Researcher: The target is a phosphoribosyltransferase: MIFKDRRDAGRMLAEHLVGYRHNSIILAIPRGGVPVGYEVSRRLGVPLDLIIPRKLPIPSDPEAGFGAVAPDGTVVLNERLVAYLGLSVKDIERIVAEVLKEVRRRIREYRGDRPLPDLKGKNVIIVDDGLASGYTMIAAVRAVRKERPRRVIVAVPCSPETSVERLEKEADEVICLRVQRYGPFAVASHYEKFPDLSDEEVKSLLAPAQG

The starting design is a 94-residue minibinder: QLTEEEVYQIVKDFFNSSKDAFKKFKDGKLSRKELIKKLAELFEKFKKIYKANKDNKKTFNKYMILFEFSYGDDDDDDFELDFDEDDDLVLKDE

Computed backbone of the complex, before any changes:
């Protein structure tokens, strides 16, 4: 199965989530998760909002990461990689602080004056356009759990099997339409069209989905 | 026998070439069919080097973990490789 674009994938994903029409909220990981979450929110008739985790870049090779941080400061580390790199606690704390500053900037950019959603007692469905390693999603799940939701569901159109297994240890449920067992994985390769999204496109989808 | 630096550079080149192909696809400069063909070509070259240097397998695997998290602007485009029981890298399902 190949998705036409992120919104097509979101419409297909939504059909697996119809049991969550009540007492639920969709949290999309921007930017790519927003078109997916928009279509799920529309289909279920439940609110859409954001969660913004970010990877923790390796100092010597910033395109690679050693973990992720969520907006509340929850940190998830790739422990084998941290040990291999010899990163000290002080190094990690410094990098986390720098990344959190950027996370807070992005939250202000997307939210403006909107109040943070109340997650307590709700089914929280966290969506993205796919998982690769899954560490940003793990950070999101762990941060959401601190808000005492009823359930935490991870829902994505595509993922490698290893990342599904990793997330099944963290979330109450993982829904993935395309599980890839072997070979090199990238989210983009599961889509016919996968353009970069602008902040304007993201913001436009967040406004109509409220409701 | 490859040095650790040579292994690092081979792995880095493979990921950087794959990253370039993905960027072209995302920008509309490469079709999905062309992307898959390009990734298959890169993967076959990498697989040949990996299989020819079994004494370096642990070093290759170390650097593949290092590059696993790096792909794209929004962290959602992470790249991951997998090997089957015969040490053959597997391209994605059709």
């Amino acid at each position: 199965m190949i998705f036409k674009d992120r919104r097509d994938a979101g419409r297909m994903l939504a059909e697996h989530l119809v049991g969550y029409r009540h007492n639920s909220i969709i949290l999309a990981i921007p930017r790519g998760g927003v078109p997916v979450g928009y279509e799920v929110s529309r289909r279920l008739g439940v609110p859409l909002d954001l969660i913004i985790p970010r990877k923790l870049p390796i100092p010597s090779d910033p395109e690679a990461g050693f973990g992720a941080v969520a907006p509340d400061g929850t940190v998830v580390l790739n422990e084998r990689l941290v040990a291999y790199l010899g990163l000290s606690v002080k190094d990690i704390e410094r990098i986390v602080a720098e990344v959190l500053k950027e996370v807070r900037r992005r939250i202000r950019e997307y939210r403006g004056d909107r109040p943070l959603p109340d997650l307590k007692g709700k089914n929280v469905i966290i969506v993205d356009d796919g998982l690769a390693s899954g560490y940003t999603m793990i950070a999101a799940v762990r941060a959401v759990r601190k808000e005492r939701p009823r359930r935490v569901i991870v829902a994505v159109p595509c993922s490698p099997e290893t990342s599904v297994e990793r997330l099944e240890k963290e979330a109450d449920e993982v829904i993935c339409l395309r599980v890839q067992r072997y070979g090199p994985f990238a989210v983009a390769s599961h889509y016919e069209k996968f353009p970069d999204l602008s902040d304007e496109e993201v913001k436009s989808l967040l406004a109509p989905a409220q409701g | 026998q490859l040095t650790e630096e040579e292994v690092y550079q081979i792995v880095k080149d493979f990921f950087n070439s794959s990253k370039d192909a993905f960027k072209k696809f995302k920008d509309g400069k490469l079709s999905r069919k062309e992307l898959i063909k390009k990734l298959a070509e890169l993967f076959e070259k990498f697989k040949k080097i990996y299989k020819a240097n079994k004494d370096n397998k642990k070093t290759f695997n170390k650097y593949m973990i290092l590059f696993e998290f790096s792909y794209g602007d929004d962290d959602d485009d992470d790249f991951e490789l997998d090997f089957d029981e015969d040490d053959d890298l597997v391209l994605k399902d059709e």

How does it sit?

Modeller: The prediction cannot place it reliably. All structures and effects on binding described here are computed, not measured.

Researcher: What does the binder do with leucine in place of Tyr63 and tryptophan in place of Phe79?

Modeller: It ranks lower, so the starting design stays. Neither has a dependable pose, so contacts cannot explain the difference.

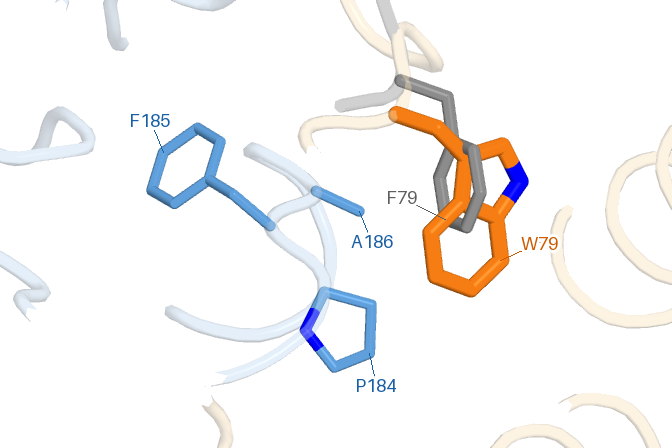
Tryptophan (orange) in place of Phe79 (gray), with target Pro184, Phe185 and Ala186 in blue. Each close-up shows one of several predicted models, with close polar atoms joined by dashes; some don't hold up in repeat predictions, and the text doesn't count them.

Researcher: And glutamine in place of Ala40, with phenylalanine in place of Leu91?

Modeller: This variant outperforms the start in silico and becomes the best design so far. Neither new residue, in helix 2 and a loop respectively, touches the target consistently, so the cause is unclear.

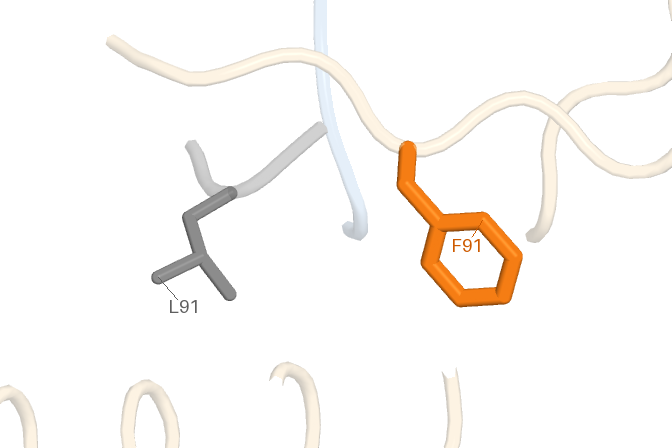
Phenylalanine in place of Leu91, with the old binder overlaid on the new pose.

Researcher: Building on that, lysine in place of Tyr8 and glycine in place of Ser70?

Modeller: The pair ranks higher and is kept. In helix 1, Tyr8 only grazes target Asp61, whereas positively charged Lys8 forms a salt bridge with it. Loop position 70 stays in light contact, and neighbouring Phe69 gains packing on target Phe66. Either change could be responsible.

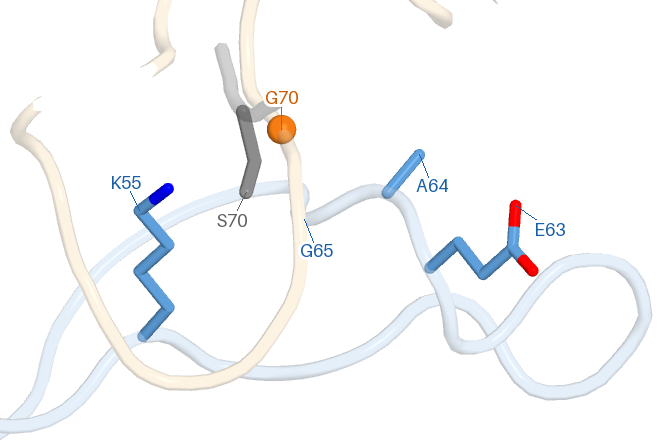
Glycine in place of Ser70, with target Lys55, Glu63, Ala64 and Gly65.

Researcher: What about asparagine in place of Arg32 and alanine in place of Leu66?

Modeller: That comes out ahead in the prediction, and both carry forward. In helix 2, Asn32 trades packing on target Glu192 for a hydrogen bond to target Tyr191's backbone. In helix 3, Ala66 loses target Ile58 but bonds backbone to backbone with target Gly65. Shorter side chains may allow a closer approach.

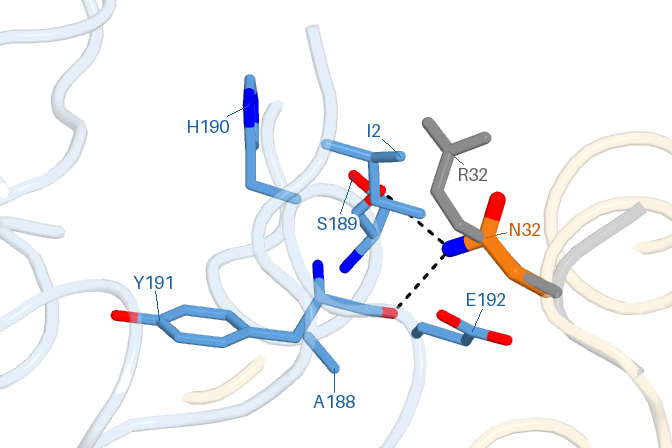
Asparagine in place of Arg32, with target Ile2, Ser189, Tyr191 and Glu192.

Researcher: Phenylalanine in place of Glu68 and proline in place of Lys92?

Modeller: The variant underperforms in silico and is dropped. Position 68 has no lasting contact either way, while loop residue 92 moves its packing from target Tyr182 to Gly183. Proline's rigid backbone may suit this loop poorly.

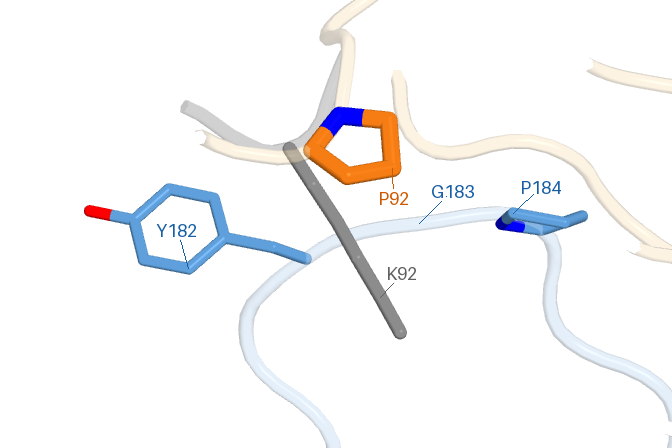
Proline in place of Lys92, with target Tyr182, Gly183 and Pro184.

Researcher: How about leucine in place of Glu85 and alanine in place of Val90?

Modeller: Binding is predicted to be weaker, so neither stays. These loop positions hardly meet the target, but the pose shifts, and the binder loses packing on target Pro184 and a backbone bond to Phe185. The harm may be indirect.

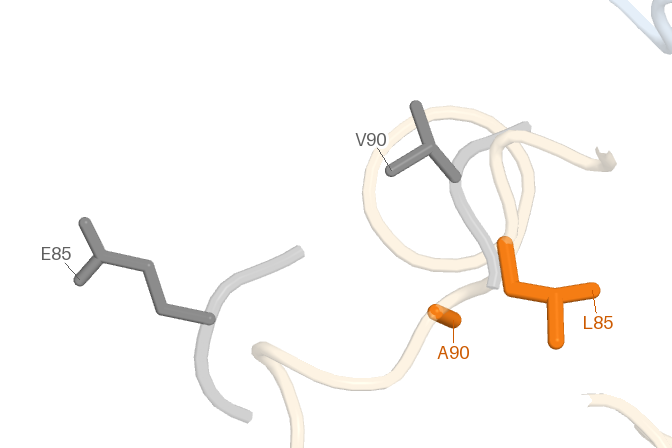
Leucine in place of Glu85 and alanine in place of Val90, with the old binder overlaid on the new pose.

Researcher: Serine in place of Gly70, with valine in place of Glu80?

Modeller: It ranks about level with the best design so far, which stands. Ser70 exchanges a backbone bond with target Gly65 for one to Lys55. In the loop, Val80 preserves glutamate's packing and its backbone bond to target Phe185.

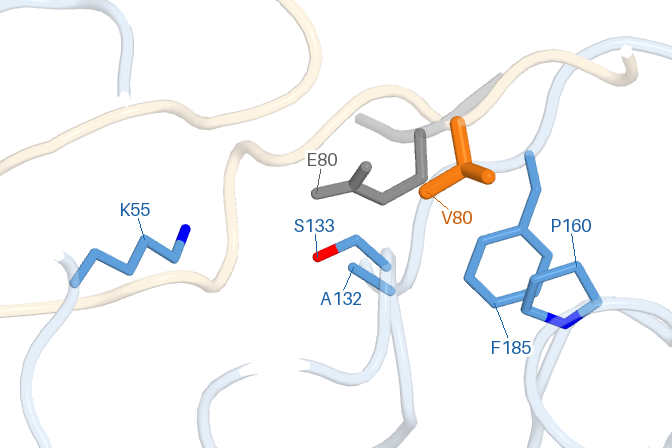
Valine in place of Glu80, with target Ala132, Ser133 and Phe185.

Researcher: And arginine in place of Lys26, with leucine in place of Phe43?

Modeller: The prediction hardly moves, and neither is adopted. Both changes conserve the chemistry: Arg26 keeps the salt bridge to target Asp196, and Leu43 still rests against target Pro184.

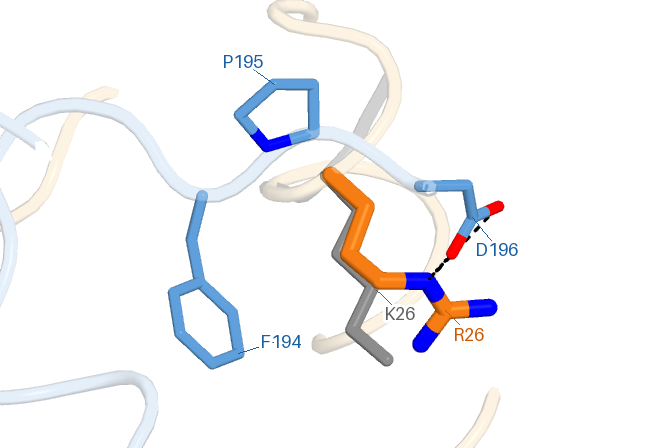
Arginine in place of Lys26, with target Phe194, Pro195 and Asp196.

Researcher: What of tyrosine in place of Phe43 and isoleucine in place of Phe69?

Modeller: This variant is predicted to bind more tightly and becomes the best design so far. Tyr43 still packs against target Pro184. Ile69, in helix 3, retains phenylalanine's contacts and adds target Phe66 and Gly67. Its branched shape may fit better, though its contribution is not isolated.

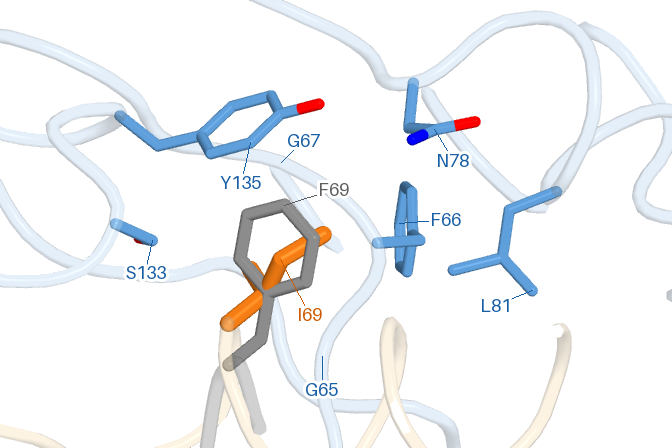
Isoleucine in place of Phe69, with target Gly65, Phe66, Gly67 and Tyr135.

Researcher: Suppose serine in place of Gly70 accompanies proline in place of Lys92?

Modeller: That ranks far lower and is discarded. Ser70 gains hydrogen bonds to target Glu63 and Ala64, but neighbouring Ile69 and Tyr71 each lose a contact. Pro92, lacking an amide hydrogen, loses lysine's backbone bond to target Gly183. Both changes may disturb the loop.

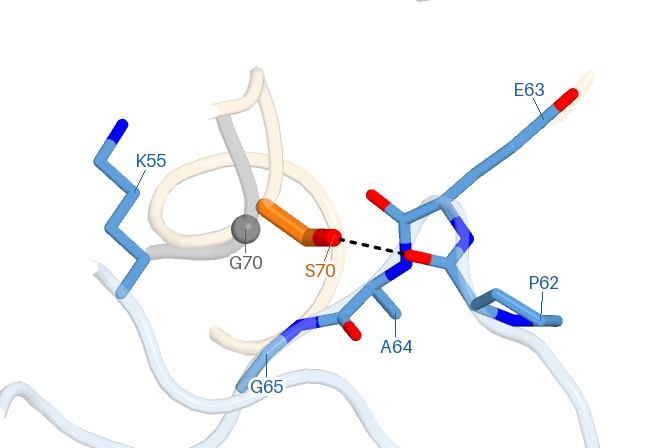
Serine in place of Gly70, with target Lys55, Glu63, Ala64 and Gly65.

Researcher: Tyrosine in place of both Lys26 and Phe67?

Modeller: It underperforms heavily in silico, and neither is kept. No reliable pose remains. Tyrosine cannot reproduce Lys26's salt bridge to target Asp196, and a hydroxyl may fit poorly where Phe67 meets target Glu63 and Ala64, but these are inferences.

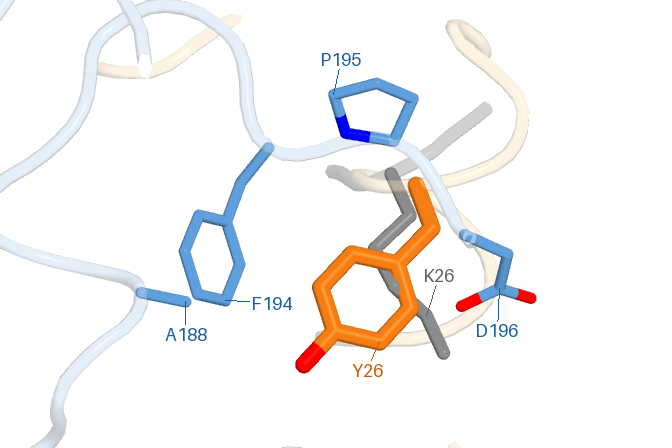
Tyrosine in place of Lys26, with target Phe194 and Asp196.

Researcher: And lysine in place of Phe22, with glutamate in place of Asp82?

Modeller: The ranking is essentially unchanged, so both are left out. Lys22 gives up the ring's packing on target Ala186 and Ala188, while the longer Glu82 packs against target Thr162. Losses and gains may cancel.

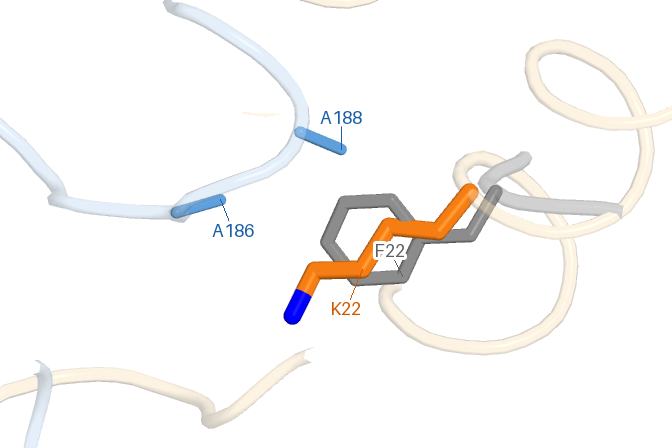
Lysine in place of Phe22, with target Ala186 and Ala188.

Researcher: What happens with tyrosine in place of both Lys12 and Phe25?

Modeller: These helix 1 changes come out behind in the prediction and are dropped. Tyr12 forfeits a salt bridge to target Asp61. Tyr25 swaps packing on target Glu192 and Phe194 for hydrogen bonds to the target's backbone, which may not repay the losses.

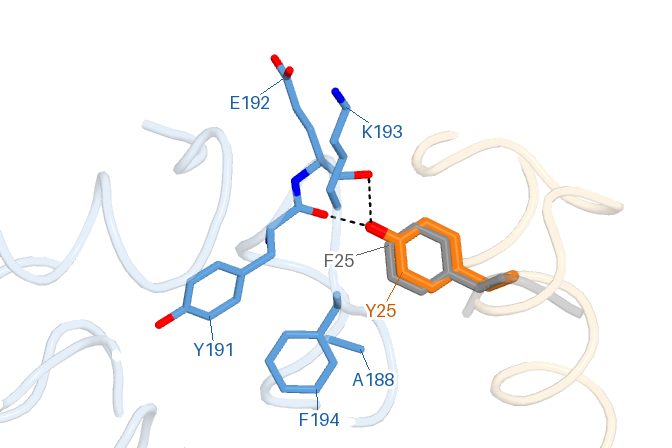
Tyrosine in place of Phe25, with target Ala188, Tyr191, Glu192 and Phe194.

Researcher: Arginine in place of Lys19 and glutamate in place of Ile65?

Modeller: It is roughly a tie, so the best design so far stands. Glancing contacts become a salt bridge from Arg19 to target Glu63 and a hydrogen bond from Glu65 to target Asn78. Lost loop packing on target Tyr182 and Phe185 may offset them.

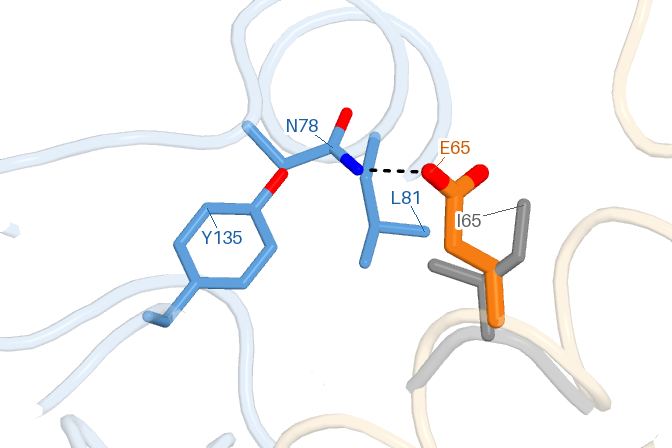
Glutamate in place of Ile65, with target Asn78, Leu81 and Tyr135.

Researcher: How about valine in place of Glu80, now with glutamine in place of Phe83?

Modeller: This variant ranks higher, and both changes are kept. Val80 loses target Ser133 but holds its backbone bond to Phe185, which binder Phe79 now packs against. Position 83 has no stable contact before or after. Valine only tied when paired with Ser70, so the credit is uncertain.

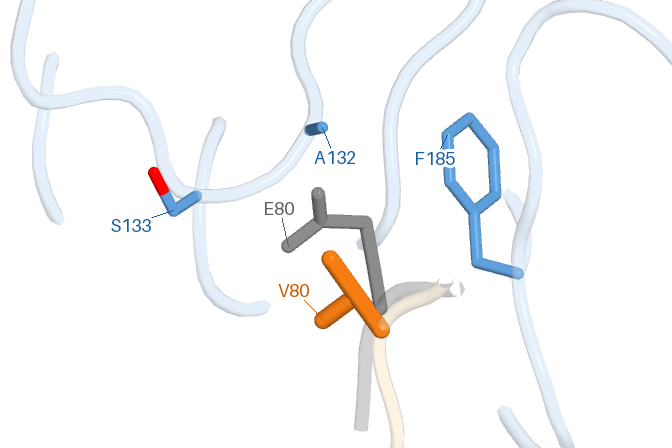
Valine in place of Glu80, with target Ala132, Ser133 and Phe185.

Researcher: Methionine in place of Leu35 and leucine in place of Val90?

Modeller: The variant is predicted to bind more weakly and is set aside. Met35 covers target Ala188 and Ser189 as leucine does, and position 90 stays disengaged. Elsewhere, binder Asp82 loses its bond to target Gly183, and binder Asp77 approaches target Asp196, possibly adding repulsion.

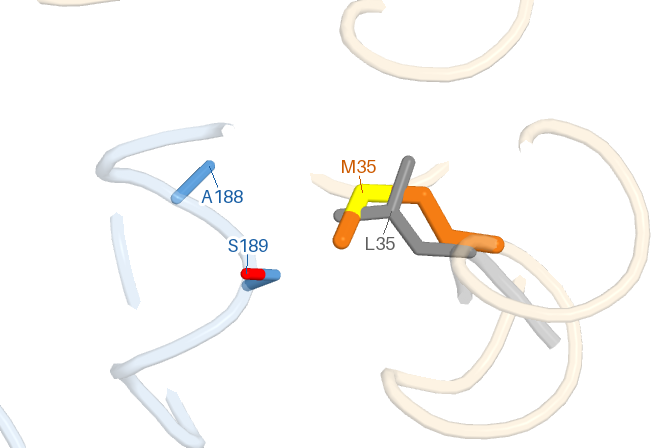
Methionine in place of Leu35, with target Ala188 and Ser189.

Researcher: And proline in place of Glu68, with valine in place of Asp73?

Modeller: That falls far behind in the prediction and is not kept. Both positions at most brush the target. Proline may distort helix 3, which could explain why even helix 1 loses contacts with target Tyr84 and Ala188.

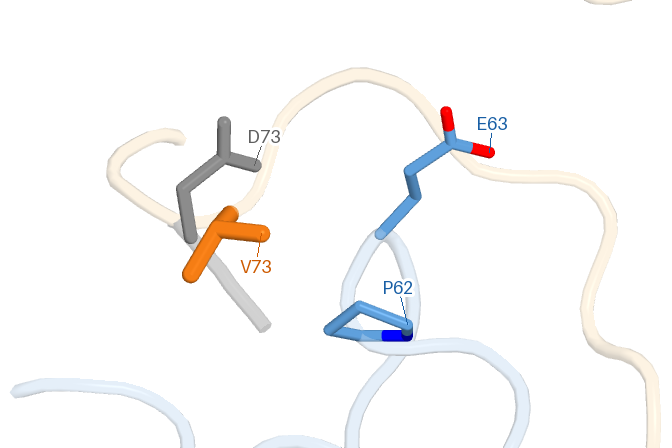
Valine in place of Asp73, with target Pro62 and Glu63 and the old binder overlaid on the new pose.

Researcher: Lysine in place of Phe67 and tyrosine in place of Phe79?

Modeller: It ranks much lower, so neither stays. Tyr79 retains packing on target Pro184 and Phe185, but the pose shifts. Lys67 abandons the ring's contacts with target Glu63 and Ala64 and pairs with Asp61, while binder Lys8 loses that salt bridge. The ring may help hold the pose.

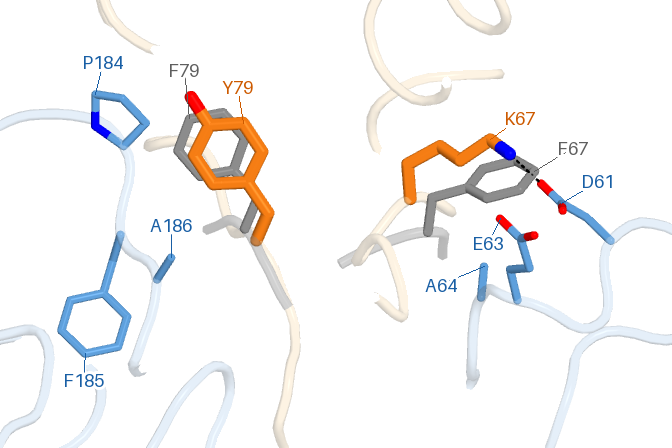
Lysine in place of Phe67 and tyrosine in place of Phe79, with target Asp61, Glu63, Ala64, Pro184 and Phe185.

Researcher: Which design is best overall?

Modeller: The one carrying Lys8, Asn32, Gln40, Tyr43, Ala66, Ile69, Gly70, Val80, Gln83 and Phe91. It ranks far above the start and has a confidently predicted interface: QLTEEEVKQIVKDFFNSSKDAFKKFKDGKLSNKELIKKLQELYEKFKKIYKANKDNKKTFNKYMIAFEIGYGDDDDDDFVLDQDEDDDLVFKDE

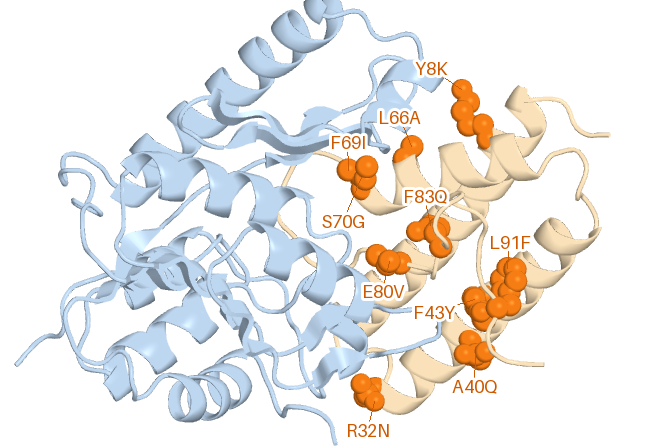
The final complex, with the target pale blue, the binder pale orange and side chains differing from the start as orange spheres.

Researcher: So what does this target want from a binder?

Modeller: The predictions favor positive side chains at binder positions 8 and 26, facing target Asp61 and Asp196. They favor nonpolar packing from binder Phe25 and Leu35 around target Ala188, and a short polar residue at 32 to bond with the target's backbone.

Along target Glu63 to Phe66, they favor a small residue at binder position 66, phenylalanine at 67, branched isoleucine at 69 and probably glycine at 70, combining packing with backbone hydrogen bonds. Target Pro184 and Phe185 take hydrophobic contact from binder Tyr43, Phe79 and Leu81, plus a backbone bond from Val80.

They disfavor variants with proline at 68 or 92, a more polar replacement for Phe67, or tyrosine in place of Lys12 or Lys26. Because the changes come in pairs, each single-position preference remains an inference.